Designing a minibinder against a GIY-YIG domain-containing protein from Pseudoalteromonas

Target sequence: MSHFWIYIGADTSKSNWSKVGKTAKGLKGRHTSSQNPGYHIQTAFNIISGDVHKIERELLNYIETLPGVERLRHVSTGSKSECFSVPPSEMANIVEYFIEHNYPSSVNYEALHDRMCRYELNSNAKNQNKPLKLSPNCYRPGNNEVYESDLGGGHFIDHETGKEGYRDEEGNVYWKY

Starting binder sequence: LRRIPIARFILPRNAKELLYKIADKLAELFPGYEVKAYSTPLPGGLSAFDFFVIETEEAARRR

The two are predicted to dock like this:
């Protein structure tokens, strides 16, 4: 499990809105926004090789060229943001397509079903008024609720809470409580 | 749910038929478990395939 991620943020109050972000320090600090309690990570892709900054830069350029996609601007400066008028589930599919087409060696696959590994919002939590949680859709062996993942040098991540037990070579660390 | 790590195989990336044969055998040996194989790309057209068997919800309820 690397600490490099591309992730899709969502806002519970907006159906036609998503953010595309990147991190080199894992997802732990990215699940919340102090200014927007409805913000959460809906989908994430673990980047196991290559340059996450270059991948994300090319991805943002790709997304804004798509028909019917609007890249939102900061009200204060007019500069382009990393937010788009695209629903999170649709954005996740767009991002998956881009990665599969341009960077297939940068992600893990579940090979028996030919599925790119990604971490998604746990559907049980959404339907049960429970805290929203990411769950891997194909990497993490386990039930559909909770897994643990081992990618070699990383250790475990608990997709239920976004808690992860491991780290990049910089020692960015995550824990389980 | 119980999760059992089985083995890592280093194989050509296109070794699909072998992966399915391994998966079929594991499914036979571990009733009540689902087989998953996670690939990690390696240089030279190879991949690491990490095989797991994961207990299904149905099997866990009967436990």
């Amino acid at each position: 499990m690397s600490h490099f991620w591309i992730y899709i943020g969502a806002d519970t109050s907006k159906s036609n809105w998503s953010k595309v972000g990147k991190t080199a320090k894992g997802l732990k600090g990215r699940h919340t926004s102090s200014q927007n309690p409805g913000y959460h990570i809906q989908t994430a892709f673990n980047i196991i090789s290559g340059d996450v900054h270059k991948i994300e830069r090319e991805l943002l350029n790709y997304i804004e060229t798509l028909p019917g996609v609007e890249r939102l601007r900061h009200v204060s400066t007019g500069s382009k943001s990393e937010c788009f008028s695209v629903p999170p589930s649709e954005m996740a599919n767009i991002v998956e397509y881009f990665i599969e087409h341009n960077y297939p060696s940068s992600v893990n696959y579940e090979a028996l079903h030919d599925r790119m590994c990604r971490y998604e919002l746990n559907s049980n939590a959404k339907n049960q008024n429970k805290p929203l949680k990411l769950s891997p859709n194909c990497y993490r062996p386990g039930n559909n609720e909770v897994y643990e993942s081992d990618l070699g040098g990383g250790h475990f991540i608990d997709h239920e809470t976004g808690k992860e037990g491991y780290r990049d070579e910089e020692g960015n660390v995550y824990w389980k409580y | 749910l119980r999760r059992i790590p089985i083995a890592r195989f280093i194989l050509p990336r296109n070794a699909k038929e072998l992966l399915y044969k391994i998966a079929d055998k594991l499914a036979e040996l571990f009733p009540g478990y689902e087989v998953k194989a996670y690939s990690t790309p390696l240089p030279g057209g190879l991949s690491a395939f990490d095989f797991f068997v994961i207990e299904t919800e149905e099997a866990a309820r009967r436990r």

All structures and outcomes described here were predicted by computation, not measured.

1. Once Y20H and S39Q were made in the starting design, the predicted interaction with the target was strengthened. In the binder's first helix, His20 rested against target Leu112, as tyrosine had. In its second strand, Gln39 kept a backbone-to-backbone hydrogen bond with target Tyr109 and traded serine's other hydrogen bonds for packing against that residue. The longer side chain may have covered Tyr109 better, but the binder also moved, and neither change could be credited alone. Both were carried forward in the reference, the best design to date.

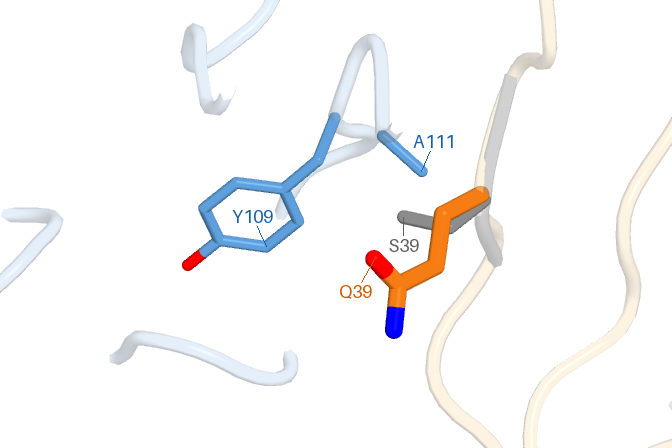
S39Q near target Tyr109 and Ala111, with the old binder overlaid on the new pose, the old side chain gray, the new one orange and target residues blue. These views use one predicted model apiece and draw its polar contacts as dashes; the text counts only contacts that most of the models share.

2. Predicted affinity for the F52I variant went up. In the binder's third strand, Phe52 had lain against target Tyr139, and isoleucine kept that partner as the pose shifted. A smaller, branched hydrophobic group may have fitted more easily, although the contacts did not show why. F52I joined the reference.

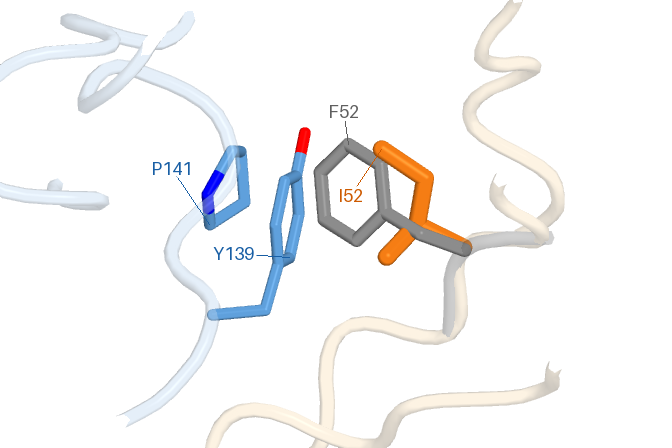
F52I with target Tyr139 and Pro141, the old binder overlaid on the new pose.

3. Relative to the reference, Q39N made the design a far poorer predicted binder. Binder Gln39 had packed against target Tyr109 while its backbone bonded to Asn108 and Tyr109. With asparagine, the binder could not be placed with confidence. Asparagine offered the same amide on a chain one carbon shorter, which suggested that reach mattered.

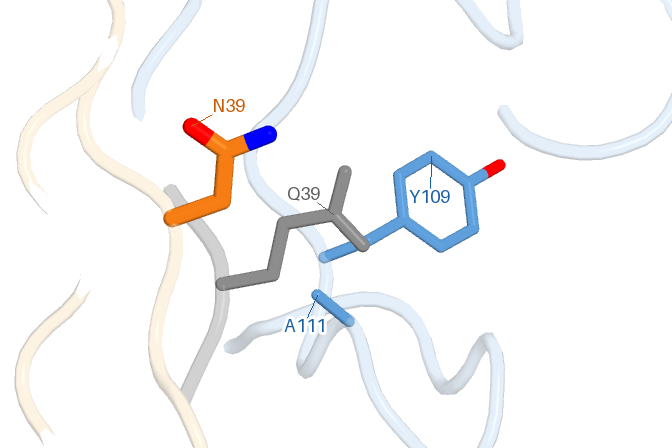
Q39N beside target Tyr109 and Ala111.

4. This round paired Y38H with I54Y, and the computed verdict was strongly destabilizing for binding. Binder Tyr38, in the second strand, had contacted target Cys117 and Arg140, while Ile54, in the third, had met target Tyr139. No reliable complex emerged. Either a smaller ring at 38 or a bulkier group at 54 could have spoiled the fit.

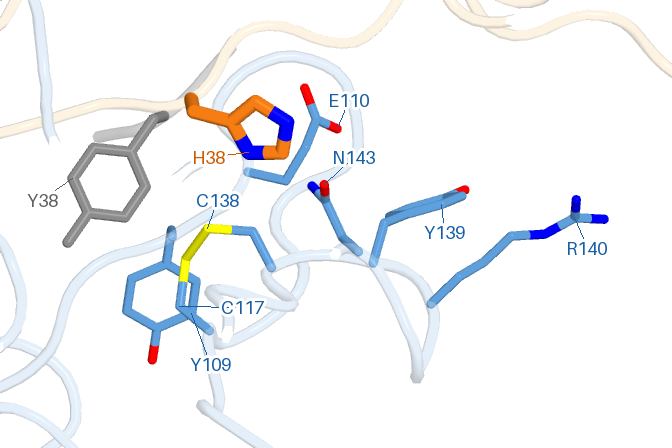
Y38H among target residues including Cys117, Tyr139 and Arg140.

5. With K16F and I52Q in place, the modelled interaction was severely undermined. Lys16 in the binder's helix had formed a salt bridge with target Asp114, whereas uncharged phenylalanine found no lasting partner. Gln52 only grazed target Tyr139, and the shifted binder lost contacts along its residues 39 to 41. Losing a charge pair and losing hydrophobic packing were both plausible causes.

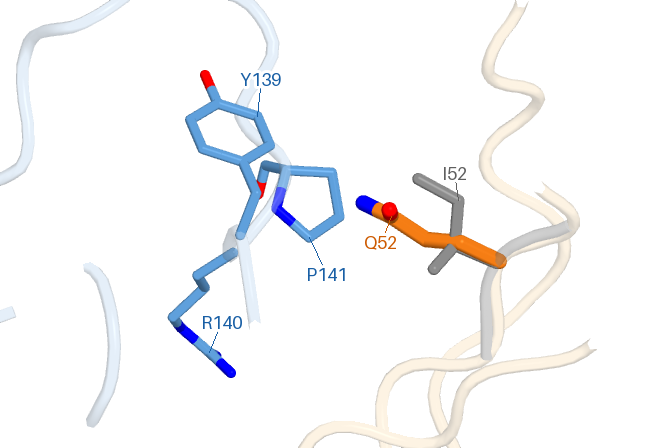
I52Q with target Tyr139, Arg140 and Pro141, the old binder overlaid on the new pose.

6. Predicted affinity for the I52E variant fell sharply. Packing against target Tyr139 gave way to a glancing contact with Arg140, without a salt bridge. As the binder moved, its Tyr38 left target Cys117, and its Pro41 exchanged target Ser105 and Tyr109 for Ile48. A carboxylate appeared to be a poor substitute for a hydrophobic group here, even near an arginine.

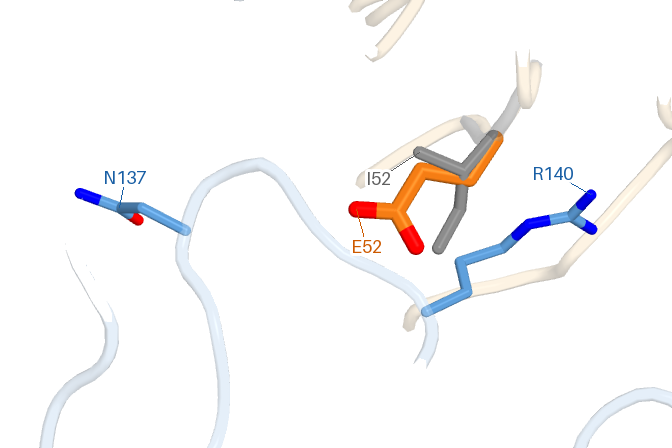
I52E with target Asn137 and Arg140, the old binder overlaid on the new pose.

7. Compared with the reference, Q39F and T40V gave a much poorer binder in the prediction. These neighbours in the second strand had both hydrogen-bonded to target Asn108, and Gln39 had also engaged target Tyr109. The variant had no dependable pose. Valine lacked threonine's hydroxyl, and phenylalanine put a rigid ring in place of a flexible amide, so either might have been responsible.

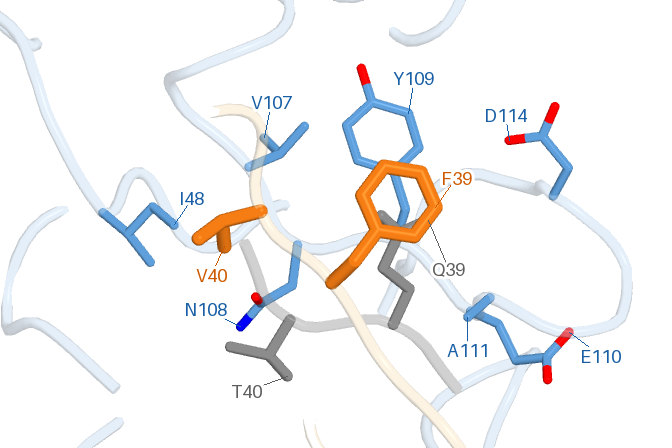
Q39F and T40V facing target residues including Asn108, Tyr109 and Ala111.

8. The change L42V was predicted to be strongly destabilizing for binding. Neither leucine nor valine at this second-strand position touched the target consistently, so direct contacts did not explain the result. However, the pose moved, costing binder Gln39 its packing with target Tyr109, and binder Pro41 slid from target Ser105 and Tyr109 to Ile48. Leucine may have helped to position the strand indirectly.

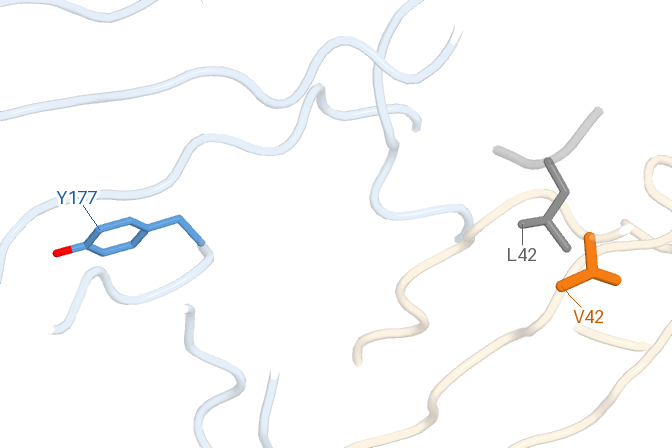
L42V shown with target Tyr177.

9. Once H20L and Q39E were made, the predicted interaction was greatly weakened. Binder Leu20 only brushed target Leu112, where histidine had packed. Glu39 kept its backbone bond with target Tyr109 but stopped packing against it, and binder Thr40 lost its bond to target Asn108. In the shifted pose, a new hydrogen bond from binder Lys16 to the backbone of target Ala111 apparently could not compensate.

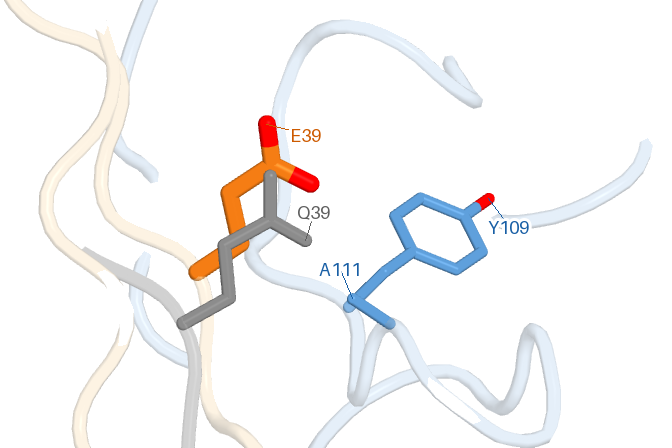
Q39E next to target Tyr109 and Ala111.

10. Computed affinity for the L19F variant dropped steeply. Leu19 in the binder's helix had made only slight contact with target Ala111 and Leu112, and phenylalanine left no trustworthy bound arrangement. Slight contact did not necessarily mean spare room: the ring may have crowded the interface or disturbed the binder's own packing.

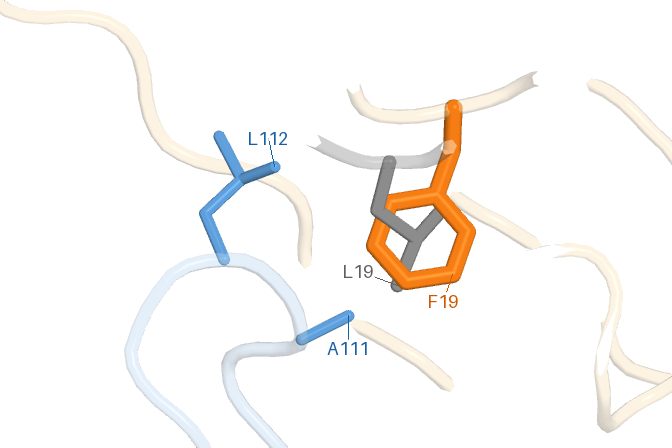
L19F near target Ala111 and Leu112.

11. Against the reference, R13E with H20S made a far poorer predicted binder. Arg13, in a binder loop, had hydrogen-bonded to target Ser105, and binder His20 had leaned on target Leu112. Neither replacement held a steady contact, and the pose moved. Glutamate could not donate hydrogen bonds as arginine did, and serine was probably too short to reach the leucine, but their effects were not separated.

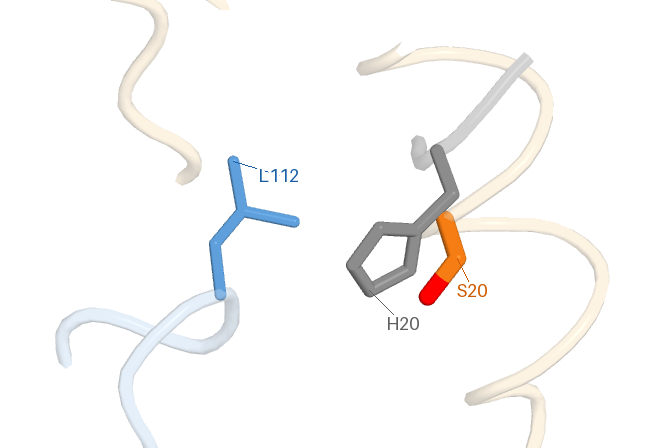
H20S opposite target Leu112.

12. For L1E, the computed verdict was stabilizing for binding. The binder's first residue lay in a loop and had no persistent target contact before or after. The pose shifted, bringing binder Asp50 against target Pro141. Glutamate may have suited the chain end better than leucine, but any benefit to the interface seemed indirect. L1E was added to the reference.

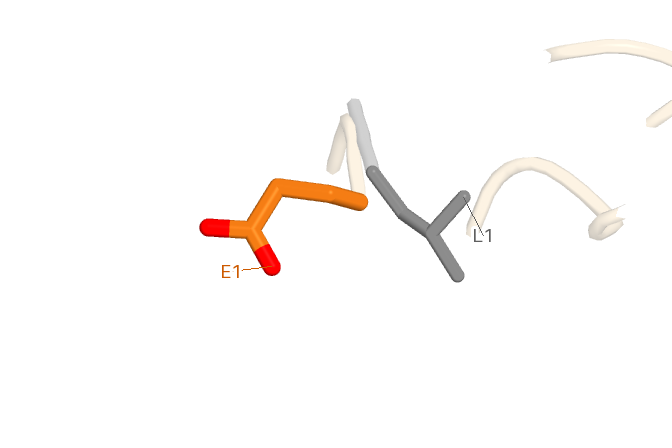
L1E with the old binder overlaid on the new pose and no target residue near enough to draw.

13. After L19I and F49R were introduced, the modelled interaction was badly undermined. Binder Leu19 had skimmed target Ala111 and Leu112, while Phe49, in the third strand, had packed against that same alanine. The variant could not be positioned reliably. Arginine probably suited this nonpolar spot poorly, although isoleucine's branching near the backbone could also have disturbed the helix.

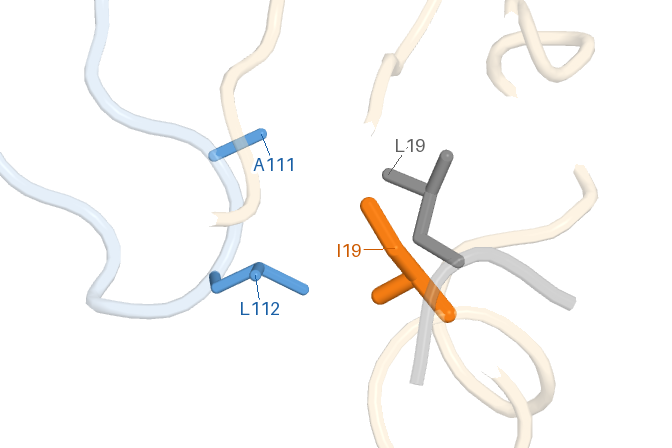
L19I with target Ala111 and Leu112, the variant overlaid on the earlier pose.

14. Predicted affinity for the I52K variant went far down, and no convincing complex was found. In the current reference, binder Ile52 no longer touched the target steadily, so a lost contact could not explain this. Since glutamate had also fared badly, the position seemed to disfavor a charge of either sign.

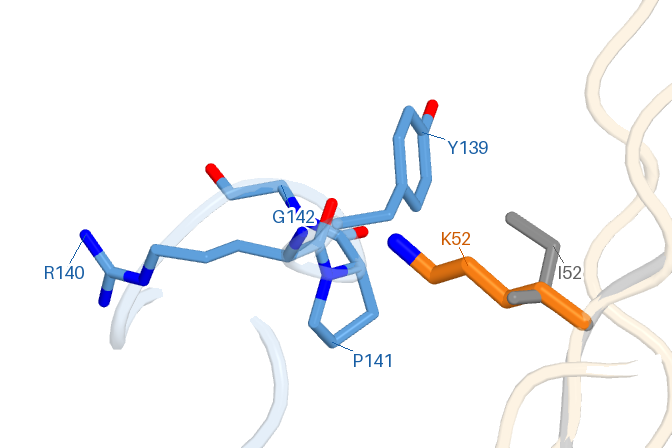
I52K with target Tyr139, Arg140 and Pro141, the variant overlaid on the earlier pose.

15. Relative to the reference, P41N and I54F produced a much poorer modelled binder. Binder Pro41 had packed against target Ser105 and Tyr109, which asparagine merely grazed, and Phe54 barely met target Tyr139, where isoleucine had rested. As the pose shifted, binder Tyr38 lost its hydrogen bonds to target Asn108 and Arg140. The original compact, nonpolar side chains probably fitted better at one or both sites.

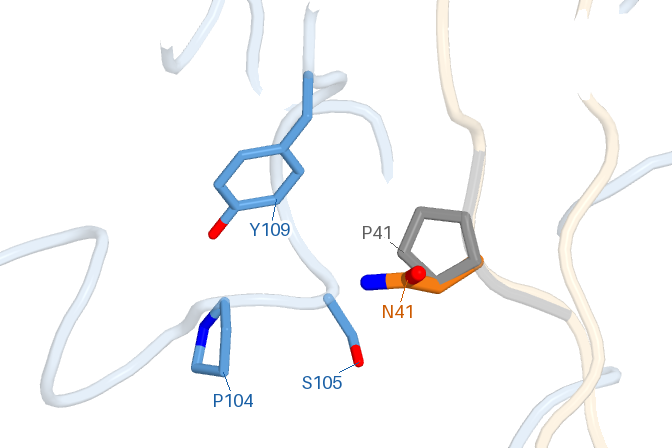
P41N with target Pro104, Ser105 and Tyr109, the old binder overlaid on the new pose.

16. The pair D50F and I52L was computed to be strongly destabilizing for binding. Binder position 50 left target Pro141 for Val146 and Tyr147, and Leu52 also reached Tyr147, where isoleucine had lacked a steady partner. Meanwhile, binder Lys36 and Ala37 lost contacts with target Glu110, and binder Tyr38 lost its bond to target Asn108. The new hydrophobic packing seemed not to repay these losses along the second strand.

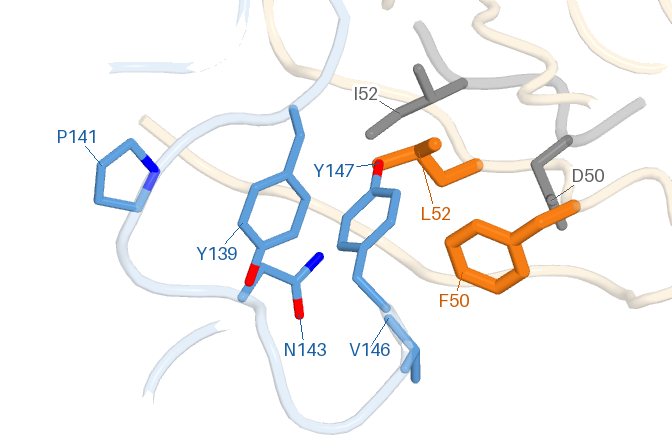
D50F and I52L near target residues including Pro141, Val146 and Tyr147.

17. Once Q39E was made alone, the predicted interaction was severely weakened. Glutamate retained the backbone bond with target Tyr109 but lost glutamine's packing against Tyr109 and Ala111 and its backbone bond to Asn108. Binder Tyr38 also lost its bond to target Arg140. Because glutamate and glutamine were similar in size, the result pointed to a preference for the neutral amide.

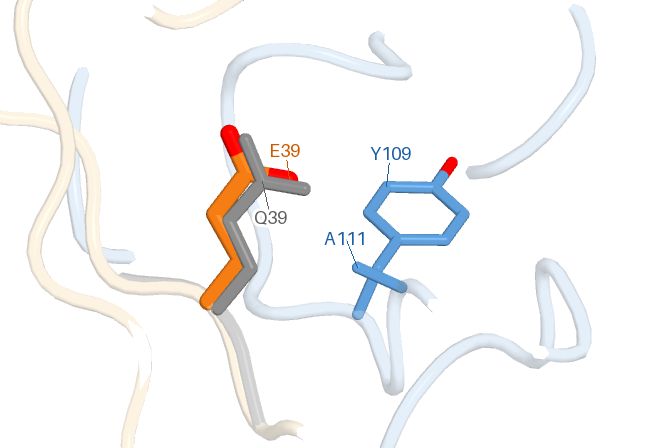
Q39E with target Tyr109 and Ala111, the old binder overlaid on the new pose.

18. Predicted affinity for the D50I variant went down. Binder Asp50 had touched target Pro141, whereas isoleucine met target His159, Glu160 and Thr161 in a shifted pose. Binder Arg3 parted from target Tyr139, and binder Tyr38 from target Asn108. As in round 16, a hydrophobic group here may have found new partners at the expense of more useful ones.

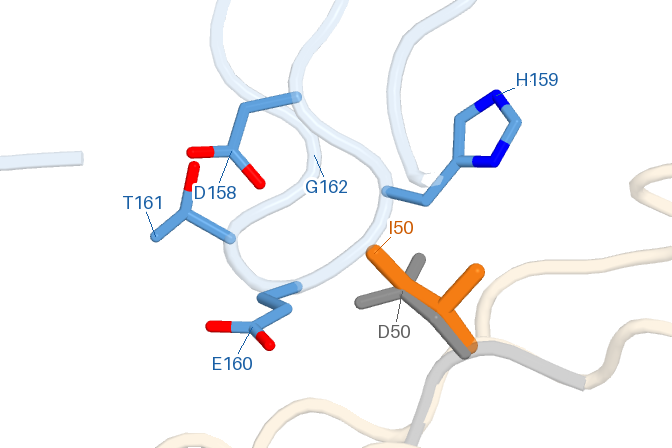
D50I with target His159, Glu160 and Thr161, the old binder overlaid on the new pose.

19. Compared with the reference, V35A made the design a far poorer predicted binder. Val35, in the second strand, had sat against target Leu112, while alanine only brushed Leu112 and His113. The binder moved, its Arg3 leaving target Tyr139 and its Tyr38 losing the bond to target Asn108. Removing two methyl groups probably loosened the cluster around the target leucine.

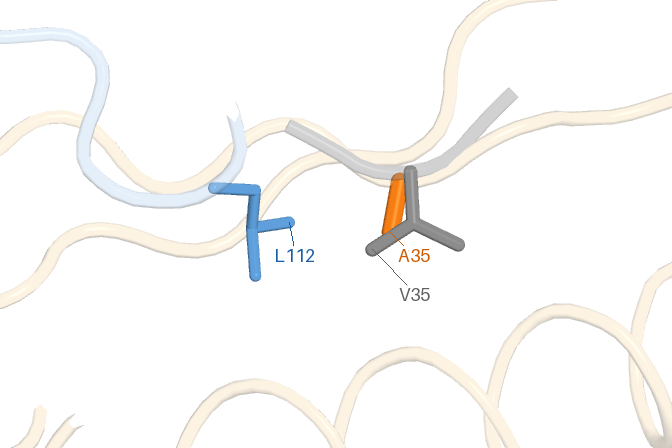
V35A with target Leu112, the old binder overlaid on the new pose.

The best design carried L1E, Y20H, S39Q and F52I. It was predicted to bind far better than the starting design, with a confidently modelled interface.

Final binder sequence: ERRIPIARFILPRNAKELLHKIADKLAELFPGYEVKAYQTPLPGGLSAFDFIVIETEEAARRR

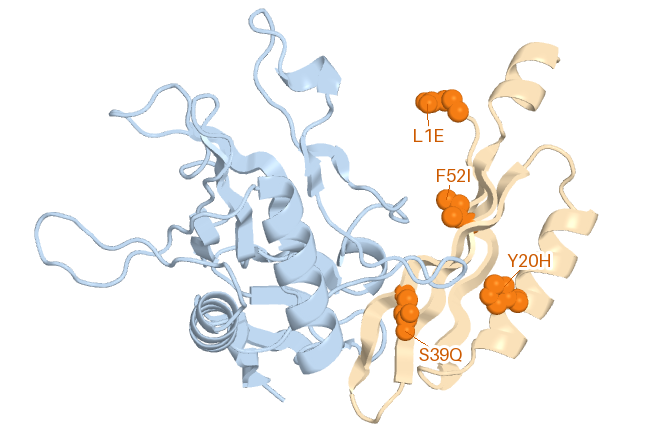
The whole final complex, with the target pale blue, the binder pale orange and the side chains changed from the start as orange spheres.

Overall, the predictions favored a binder whose second strand ran along the target loop from Asn108 to Leu112, held by backbone hydrogen bonds from binder Ala37 and Gln39. Position 39 did best with a long, neutral amide that packed against target Tyr109 and Ala111. Around it, binder Tyr38 and Thr40 offered hydrogen bonds to target Asn108, Tyr38 also engaged target Arg140, and binder Pro41 fitted against target Ser105 and Tyr109, although these three were only changed alongside other residues.

Target Leu112 was enclosed by binder His20 and the nonpolar Ala23, Val35 and Ala37. Hydrophobic binder residues Phe49 and Ile54 covered target Ala111 and Tyr139, respectively, while the positively charged Arg13 and Lys16 reached target Ser105 and Asp114. The models also preferred binder Glu1, Leu19, Leu42 and Ile52, despite little or no direct contact.

The predictions argued against shortening or negatively charging binder position 39, shrinking 35, enlarging 19, charging 52 or making 50 hydrophobic. They favored preserving the contacts of the second strand over gaining new ones at their expense.